Researcher: The target is a DUF4258 domain-containing protein from Candidatus Curtissbacteria, possibly just one domain of it: MKIVFTKHASKKFSDFKDFGIIITQLQVKNVVLKSKYNLSDNGNKISASSFNENHNLRVVYKEEKGDIIIITFYIYKKGRYGEY

The starting binder is a 125-residue nanobody: EVQLVESGGRLVRTGGSLRLSCAASGYTFDDDLYGWFRQAPGKEREVVAAIFLSFRVTWYADSVKGRFTISRDNAKNTVYLQMNSLKPEDTAVYYCARQPYFSGSFKEPEEYDYWGQGTQVTVSS

Predicted complex (target, then binder):
Amino acid sequence: MKIVFTKHASKKFSDFKDFGIIITQLQVKNVVLKSKYNLSDNGNKISASSFNENHNLRVVYKEEKGDIIIITFYIYKKGRYGEY
Amino acid sequence: EVQLVESGGRLVRTGGSLRLSCAASGYTFDDDLYGWFRQAPGKEREVVAAIFLSFRVTWYADSVKGRFTISRDNAKNTVYLQMNSLKPEDTAVYYCARQPYFSGSFKEPEEYDYWGQGTQVTVSS
Repeated sequence: MKIVFTKHASKKFSDFKDFGIIITQLQVKNVVLKSKYNLSDNGNKISASSFNENHNLRVVYKEEKGDIIIITFYIYKKGRYGEY
Repeated sequence: EVQLVESGGRLVRTGGSLRLSCAASGYTFDDDLYGWFRQAPGKEREVVAAIFLSFRVTWYADSVKGRFTISRDNAKNTVYLQMNSLKPEDTAVYYCARQPYFSGSFKEPEEYDYWGQGTQVTVSS
């Protein structure tokens, strides 16, 4: 099993860093590997876990031929989506 | 619905200063990201500054760094762009835009869900 980032998702690490926020590939992979998932309207999987005291890291991904494809990820304030 | 209204664009001389305002109304979150974009004639819309309110962090394009300052007045729900040492190449329509979360893709116009109508800034020689 491989975890692969789309070009879009890969670019986001540098964009976060430009804003002064460091997110690592390991952090994103851990959200996918260690958190329960929900399906989106288009059938992609969504997982989230704590990023810090007040924010979650949310990851959108899909599975293809036994591999995990990270489509996108972002940070949001805890409670925004009614999740826990 | 979120509505964004820019104001403050006008004609100024090279070396002048100008402050743009972006008044936000409707449903907004404390954790919003606001960006200022500009579009010069014949060019694509480009991000010049962004602010992520919850982390209190800002970003500036190299072409404006040290000259422009983005800020927010929470009491007025307004985001500002202070523009100093203006140059003719700063001439553009300036847009305020918002994303409801920090996507990381703050440089891409398609990542923003709400846009103002724009305000014209013209910098003369």

How does it sit on the target?

Modeller: The structures and binding outcomes here are all predictions, with no measurements behind them. Numbering runs sequentially along each chain, without an antibody scheme, and residues are the binder's unless I call them the target's.

Leu33, Ala50, Phe52, Val57, Trp59, Phe102 and Phe106 gather around target Phe19, on a helix. Phe55 lies against target Ile21, Phe51 and His55, while the backbone of Phe102 hydrogen-bonds to that of target Ile75, on a strand. Asp31 hydrogen-bonds to target His55 and Lys77, and salt bridges join Asp32 to target Arg80 and Lys107 to target Asp18. Each variant is built on the best design so far, the template, and compared with it.

Researcher: True or false: p.Val57Ile + p.Lys107Arg weakens predicted binding.

Modeller: False, binding is predicted to strengthen. In CDR2, Val57 touches target Phe19, and the larger isoleucine also reaches target Ile21. In CDR3, arginine's broad charged group bridges target Asp15 and Asp18, where lysine pairs only with the latter. Either could explain the gain, and both enter the template.

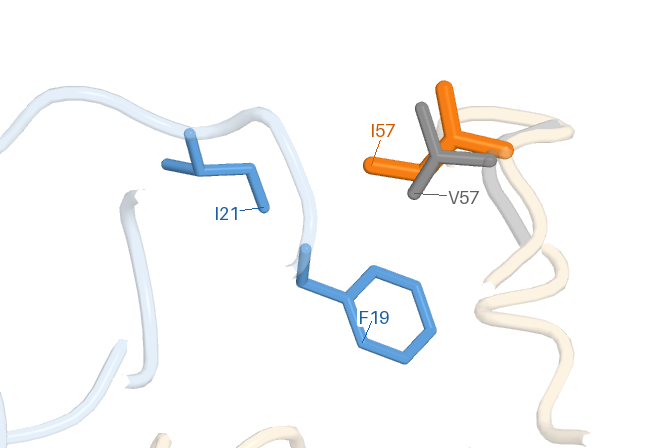
Binder p.Val57Ile beside target Phe19 and Ile21, with the old side chain gray, the new one orange and target residues blue. Throughout, dashed lines are the polar contacts of just the one model drawn; the description keeps to bonds found in a majority of the models.

Researcher: Following p.Asp32Ile + p.Phe102Leu + p.Ser103Gly, how does the binder compare with the template?

Modeller: It is predicted to bind worse. Leu102 keeps the backbone bond to target Ile75 but loses the ring's packing against it. Gly103 preserves serine's backbone bond to target Lys12, and position 32, in CDR1, gives up what is by now a faint contact with target Arg80. Thinner packing may be the cost, though no mutation is isolated.

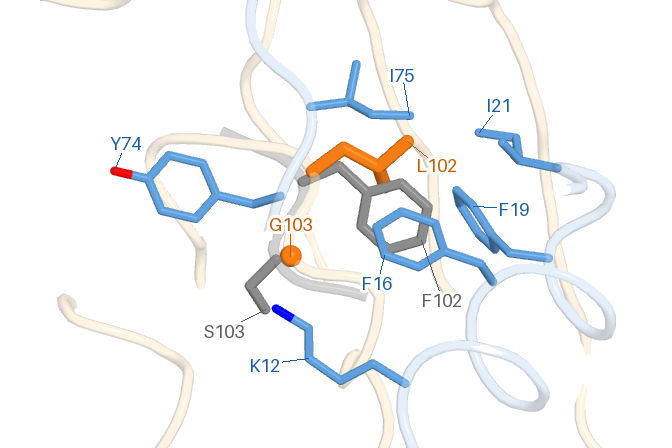
Binder p.Phe102Leu + p.Ser103Gly with target Lys12, Phe16, Phe19 and Ile75.

Researcher: Rate p.Phe55Leu + p.Phe102Leu + p.Gly104Val as positive, negative or null for affinity.

Modeller: Strongly negative, by prediction. The variant has no reliable pose, so its contacts are unknown. In the template, both phenylalanines cover target Ile21 and Ile75, and Gly104 grazes target Asp15 and Phe16. Shrinking both rings while adding bulk beside the helix could spoil the fit.

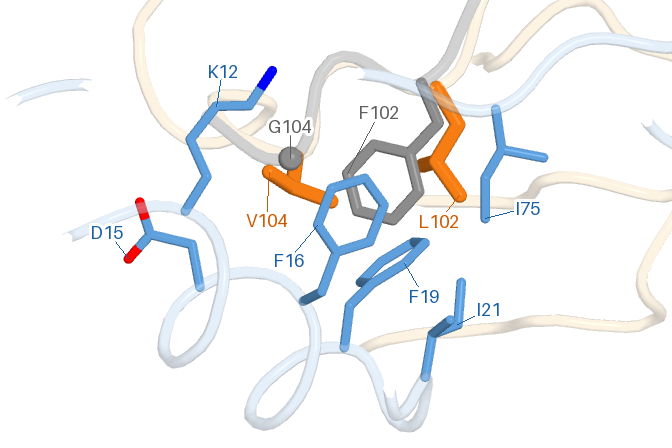
Binder p.Phe102Leu + p.Gly104Val with target Asp15, Phe16, Phe19 and Ile75.

Researcher: Say whether p.Phe55Met + p.Phe106Ile raises binding.

Modeller: It doesn't; computed binding is flat, so the template stays. Met55 keeps target Ile21 and His55 but lets go of target Phe51 and Ile75. Ile106 meets target Phe19 as the ring does, while Ala50 and Phe52 lose it. A new hydrogen bond from Ser105 to target Asp15 may offset those losses.

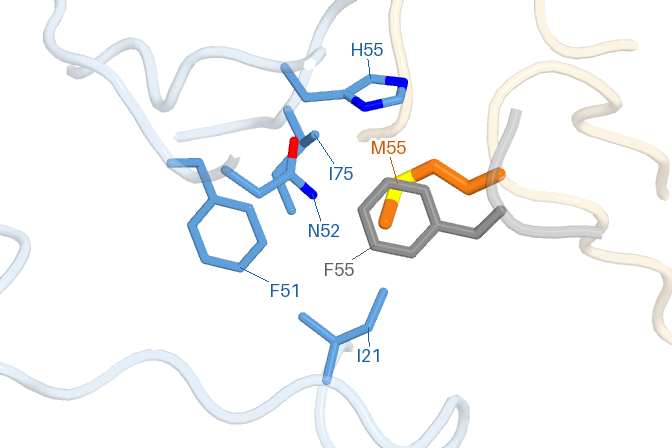
Binder p.Phe55Met among target Ile21, Phe51, His55 and Ile75.

Researcher: Does p.Asp32Ile + p.Phe102Leu + p.Ser105Glu strengthen the binder's hold?

Modeller: Yes, modelled binding strengthens, and all three are carried forward. Ser105 only skims the target helix, whereas the longer glutamate hydrogen-bonds to target His8 and rests against target Lys12, despite the like charge of target Asp15 nearby. Leu102 retains its packing with target Ile75 this time, and Ile32 hardly meets target Arg80. The same mutations at 32 and 102 fare worse alongside Gly103, which suggests that gaining Glu105, keeping Ser103, or both make the difference.

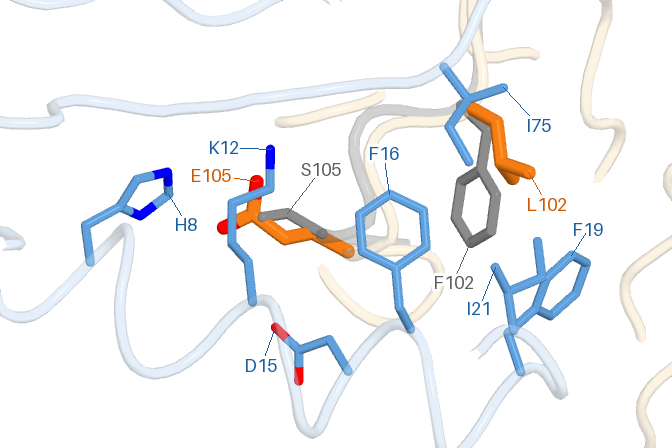
Binder p.Phe102Leu + p.Ser105Glu with target His8, Lys12, Asp15, Phe16 and Ile75.

Researcher: If p.Ile57Val + p.Glu105Ser went in, would the complex be more or less stable?

Modeller: Less stable, the prediction says. Both mutations restore starting residues: Val57 no longer reaches target Ile21, and Ser105 loses the bond to target His8 and the packing against target Lys12. That supports the longer side chains as a pair, without separating their contributions.

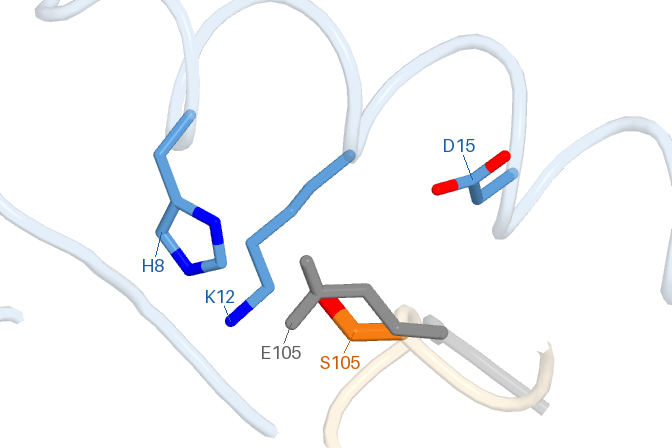
Binder p.Glu105Ser near target His8, Lys12 and Asp15.

Researcher: True or false: p.Phe52Met + p.Tyr101Trp makes this a weaker binder.

Modeller: True, it is predicted to be much weaker. Met52 still touches target Phe19, and Trp101 in CDR3 keeps tyrosine's contact with target Tyr74 while adding target Tyr76. Phe106 loses target Asp18, but other contacts appear, so the contacts don't explain a drop this large.

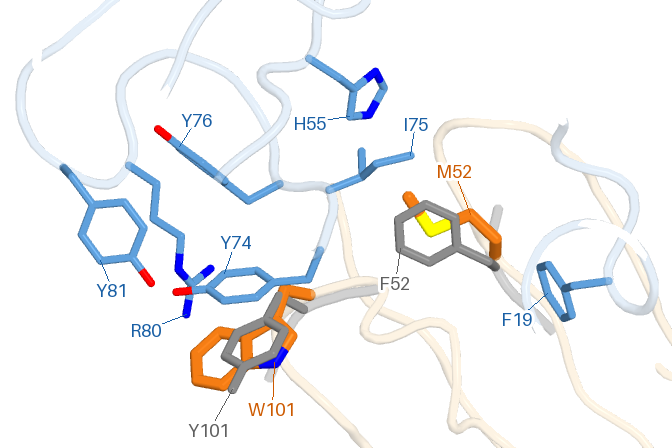
Binder p.Phe52Met + p.Tyr101Trp with target Phe19, Tyr74 and Tyr76.

Researcher: Following p.Asp31Leu, how does binding compare with the template's?

Modeller: It is computed to be far worse. In this template, Asp31 hydrogen-bonds to target His55 and the backbone of target Lys77, lies against target Tyr76, and forms a salt bridge with target Arg80. Leucine keeps none of this. A bulky, greasy side chain seems poorly suited to this polar, positively charged patch.

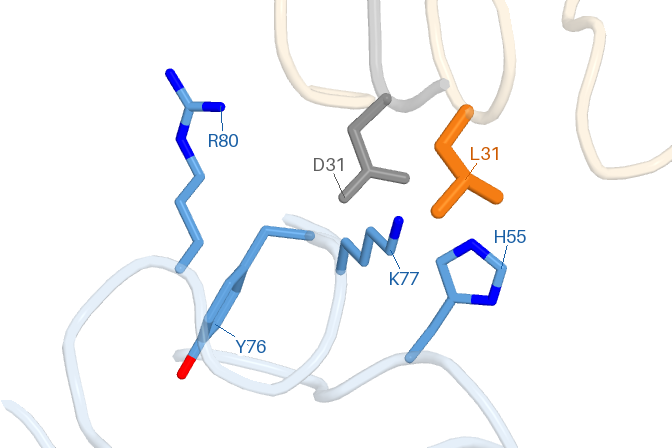
Binder p.Asp31Leu with target His55, Tyr76, Lys77 and Arg80.

Researcher: Is p.Asp30Trp + p.Ser54Leu + p.Tyr101Ile positive, negative or null for affinity?

Modeller: Very negative in the prediction, with no trustworthy pose to inspect. The mutations remove the charge that pairs Asp30 with target Lys77, enlarge Ser54 beside target His55, and take away the ring that Tyr101 lays against target Tyr74. Any of these could be responsible.

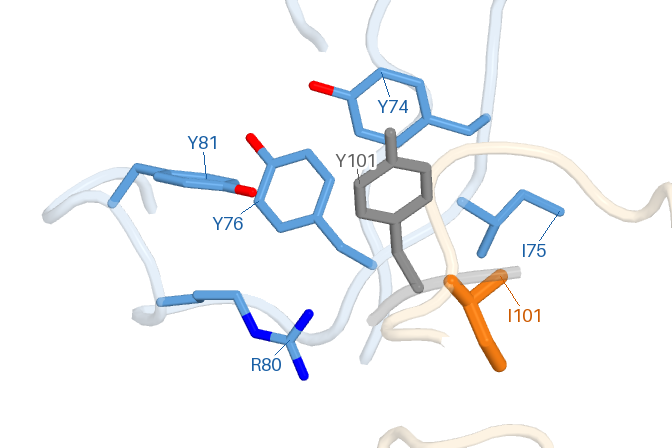
Binder p.Tyr101Ile, laid onto the template's pose, near target Tyr74, Tyr76 and Arg80.

Researcher: Say whether p.Phe29Asp raises binding.

Modeller: It doesn't; predicted binding is level, and Phe29 stays. That CDR1 ring has no lasting contact in this template, whereas aspartate forms a salt bridge with target Lys77. However, Asp30 loses its bridge to that lysine, and Asp31 switches to it from target Arg80. The acidic residues appear merely to trade partners.

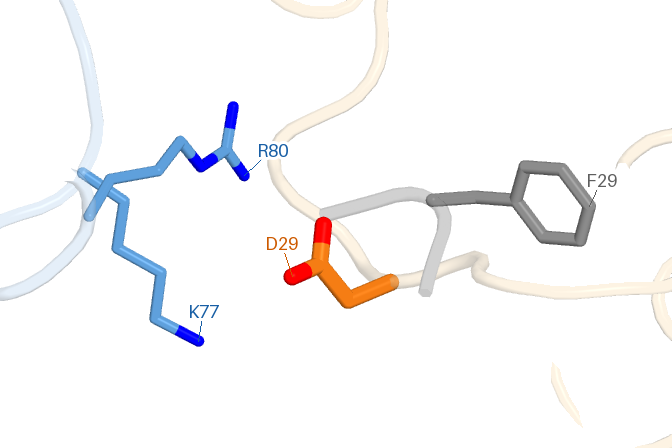
Binder p.Phe29Asp near target Lys77 and Arg80.

Researcher: Does p.Phe52Ser strengthen the hold on the target?

Modeller: Yes, binding is expected to strengthen, and Ser52 joins the template. The small serine still touches target Phe19. Elsewhere, Ser54 gains a hydrogen bond to target His55, and Asp30 loses its bridge to target Lys77. Removing the ring may let CDR2 settle more comfortably. Methionine here is still bulky, though its effect can't be separated from that of Trp101.

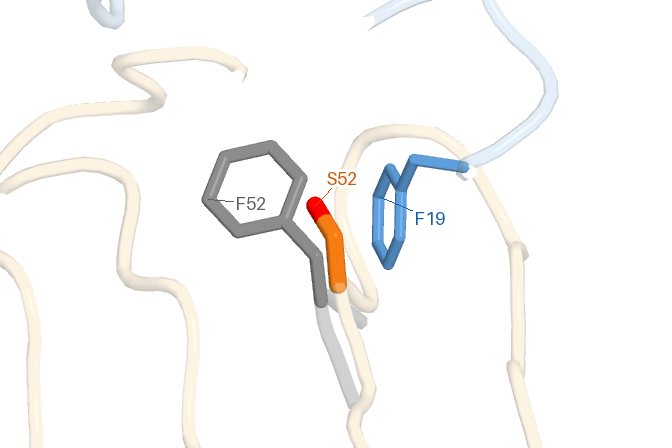
Binder p.Phe52Ser beside target Phe19.

Researcher: With p.Phe29Asp + p.Phe55Leu + p.Ser103Gly, would the complex be more or less stable?

Modeller: Far less stable, by prediction, and no convincing pose emerges. In the template, Phe29 just brushes target Lys77 and Ser103 bonds to target Lys12 through its backbone, while Phe55 spans target Ile21, Phe51, His55 and Ile75. Both variants with Leu55 fare badly, so perhaps branched leucine fits less well than a flat ring or flexible methionine. Neither isolates it, though.

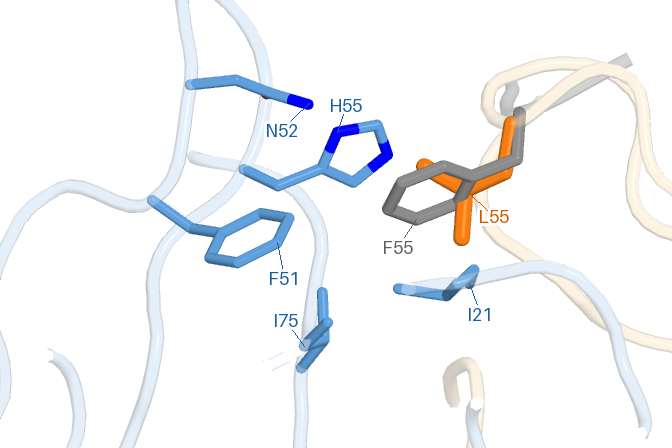
Binder p.Phe55Leu, laid onto the template's pose, among target Ile21, Phe51, His55 and Ile75.

Researcher: True or false: p.Asp31Gly weakens binding.

Modeller: False; predicted binding barely shifts, and the template is unchanged. Asp31 now only rests against target Lys77, and glycine makes no lasting contact. The contrast with leucine may arise because this template has less to lose at 31, or because leucine's bulk does harm beyond removing the acid.

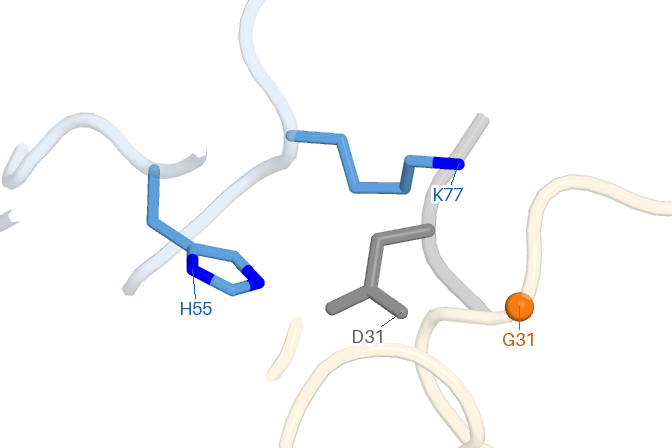
Binder p.Asp31Gly near target His55 and Lys77.

Researcher: Following p.Phe29Asp alone, now with Ser52 in place, how does the binder compare?

Modeller: It is modelled to bind comparably, so the mutation isn't kept. A glancing contact with target Lys77 becomes a backbone hydrogen bond, Ile32 gains target Ile75, and Pro100 gains target Arg80. Extra contacts need not mean better predicted binding.

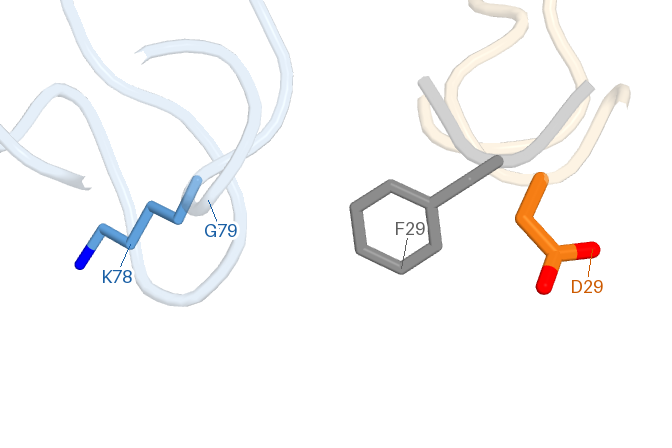
Binder p.Phe29Asp near target Lys78 and Gly79.

Researcher: Rate p.Asp30Ser + p.Ile57Val + p.Gly104Asn for affinity: positive, negative or null?

Modeller: Heavily negative, as computed, and the binder can't be placed with confidence. Serine lacks the charge that now pairs Asp30 with target Arg80, and valine shortens a side chain touching target Phe19, Gly20 and Ile21. Asn104, like Val104 earlier, adds bulk close to target Asp15 and Phe16. There may be room only for glycine, but both variants carry other plausible causes.

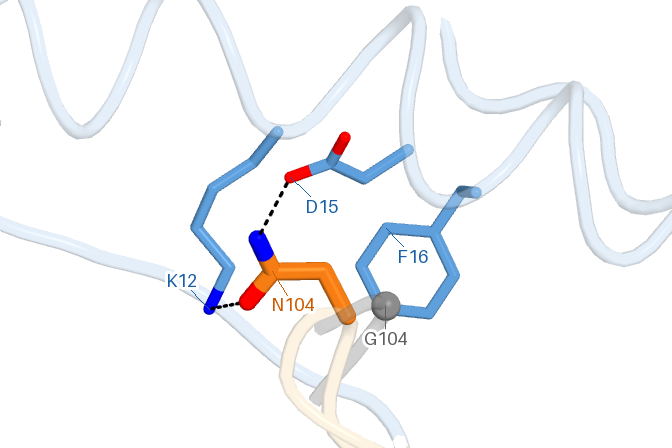
Binder p.Gly104Asn beside target Lys12, Asp15 and Phe16.

Researcher: Say whether p.Gln99Ala + p.Ser103Gly raises binding.

Modeller: It doesn't; expected binding is flat, and neither is kept. Position 99 in CDR3 makes no persistent target contact with either side chain. Gly103 retains the backbone bond to target Lys12, which needs no side chain. This suggests Gly103 isn't the main trouble in earlier variants, and adds to the case for Glu105.

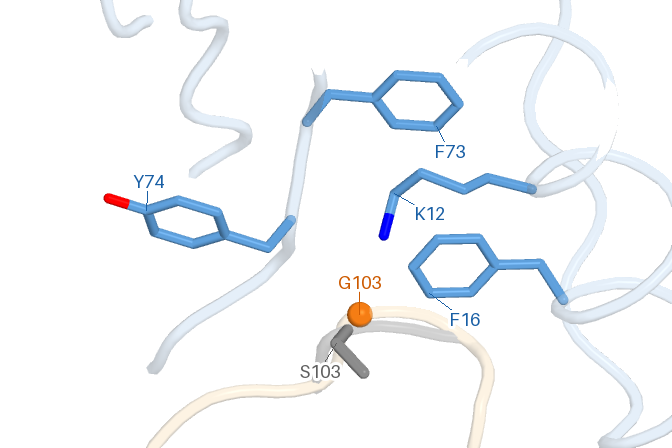
Binder p.Ser103Gly with target Lys12, Phe16, Phe73 and Tyr74.

Researcher: Does p.Leu53Glu + p.Pro100Asp strengthen the binder's grip?

Modeller: Yes, predicted binding improves, and both enter the template. Pro100 only grazes target Arg80, whereas Asp100 makes a backbone hydrogen bond to it. Position 53 in CDR2 has no stable contact before or after. Meanwhile, Phe29 gains a backbone bond to target Lys77, Asp31 a salt bridge to it, and Ile32 packing against target Ile75. Added negative charge may suit this basic stretch, or losing proline may let CDR3 adjust, but neither mutation can take sole credit.

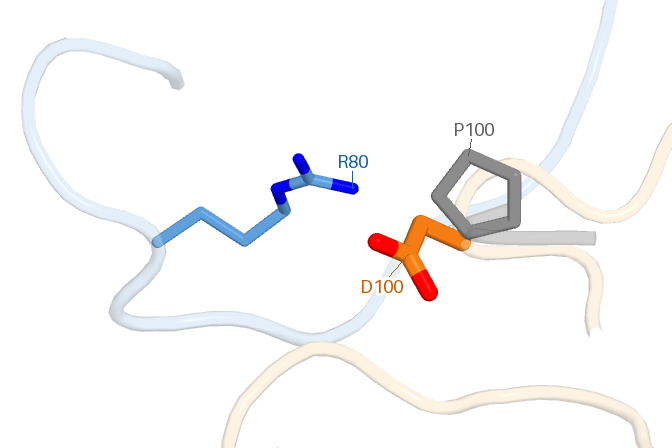
Binder p.Pro100Asp beside target Arg80.

Researcher: If p.Ser52Gly + p.Glu105Gly + p.Arg107Asn went in, would the complex be more or less stable?

Modeller: Much less stable, according to the prediction, with no dependable pose. In the template, Ser52 touches target Phe19, Glu105 sits near the like-charged target Asp15, and Arg107 pairs with target Asp18. Neutral asparagine can't form that salt bridge, and the new glycines may leave the loops too loose.

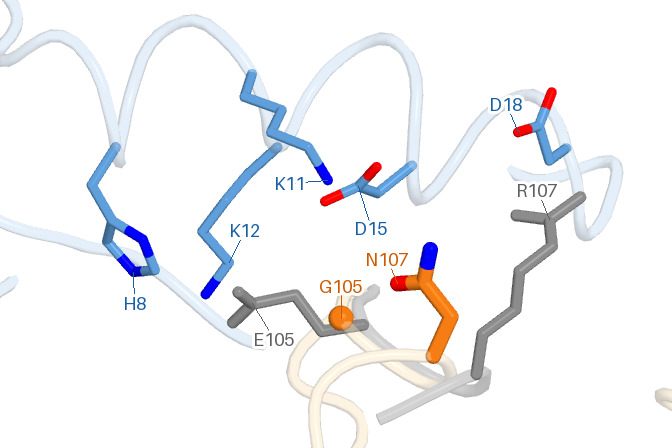
Binder p.Glu105Gly + p.Arg107Asn with target His8, Lys12, Asp15 and Asp18.

Researcher: Which design is best overall?

Modeller: The one carrying p.Asp32Ile + p.Phe52Ser + p.Leu53Glu + p.Val57Ile + p.Pro100Asp + p.Phe102Leu + p.Ser105Glu + p.Lys107Arg. It is predicted to bind far better than the start, with a confidently modelled interface. Its sequence is: EVQLVESGGRLVRTGGSLRLSCAASGYTFDDILYGWFRQAPGKEREVVAAISESFRITWYADSVKGRFTISRDNAKNTVYLQMNSLKPEDTAVYYCARQDYLSGEFREPEEYDYWGQGTQVTVSS

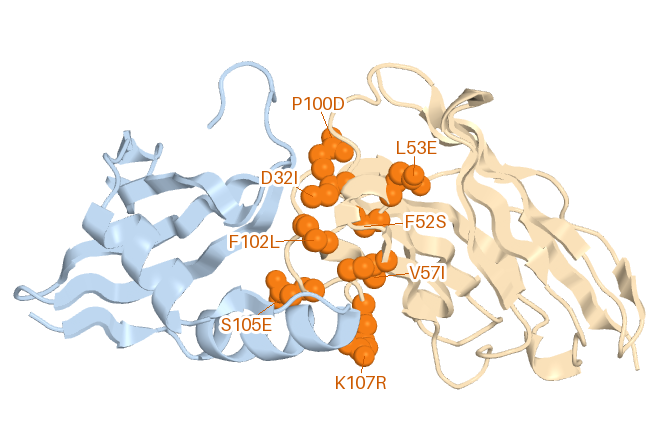
The whole final complex, with the target pale blue, the binder pale orange and side chains that differ from the start as orange spheres.

Researcher: So what does this target want from a binder?

Modeller: The predictions favor hydrophobic cover over target Phe16, Phe19, Ile21 and Ile75, supplied by Leu33, Phe55, Ile57, Trp59, Leu102 and Phe106. Backbone bonds from 102 to target Ile75 and from 103 to target Lys12 hold CDR3 alongside. Bigger isn't always better: serine over phenylalanine at 52 is the one gain traced to a single mutation.

Around that core, they favor arginine at 107 for target Asp18, and acidic residues at 30, 31 and perhaps 100 toward target Lys77 and Arg80. Tyr101 lies against target Tyr74 and Tyr76 and hydrogen-bonds to target Glu83. Glutamate also seems preferred at 105, although its bond to target His8 is absent from the final model, leaving the reason uncertain.

The clearest thing to avoid is leucine at 31, while aspartate at 29 brings no predicted benefit. Leucine at 55, larger residues at 104 and replacements for Tyr101 also look unfavorable, but that evidence comes only from variants with several mutations.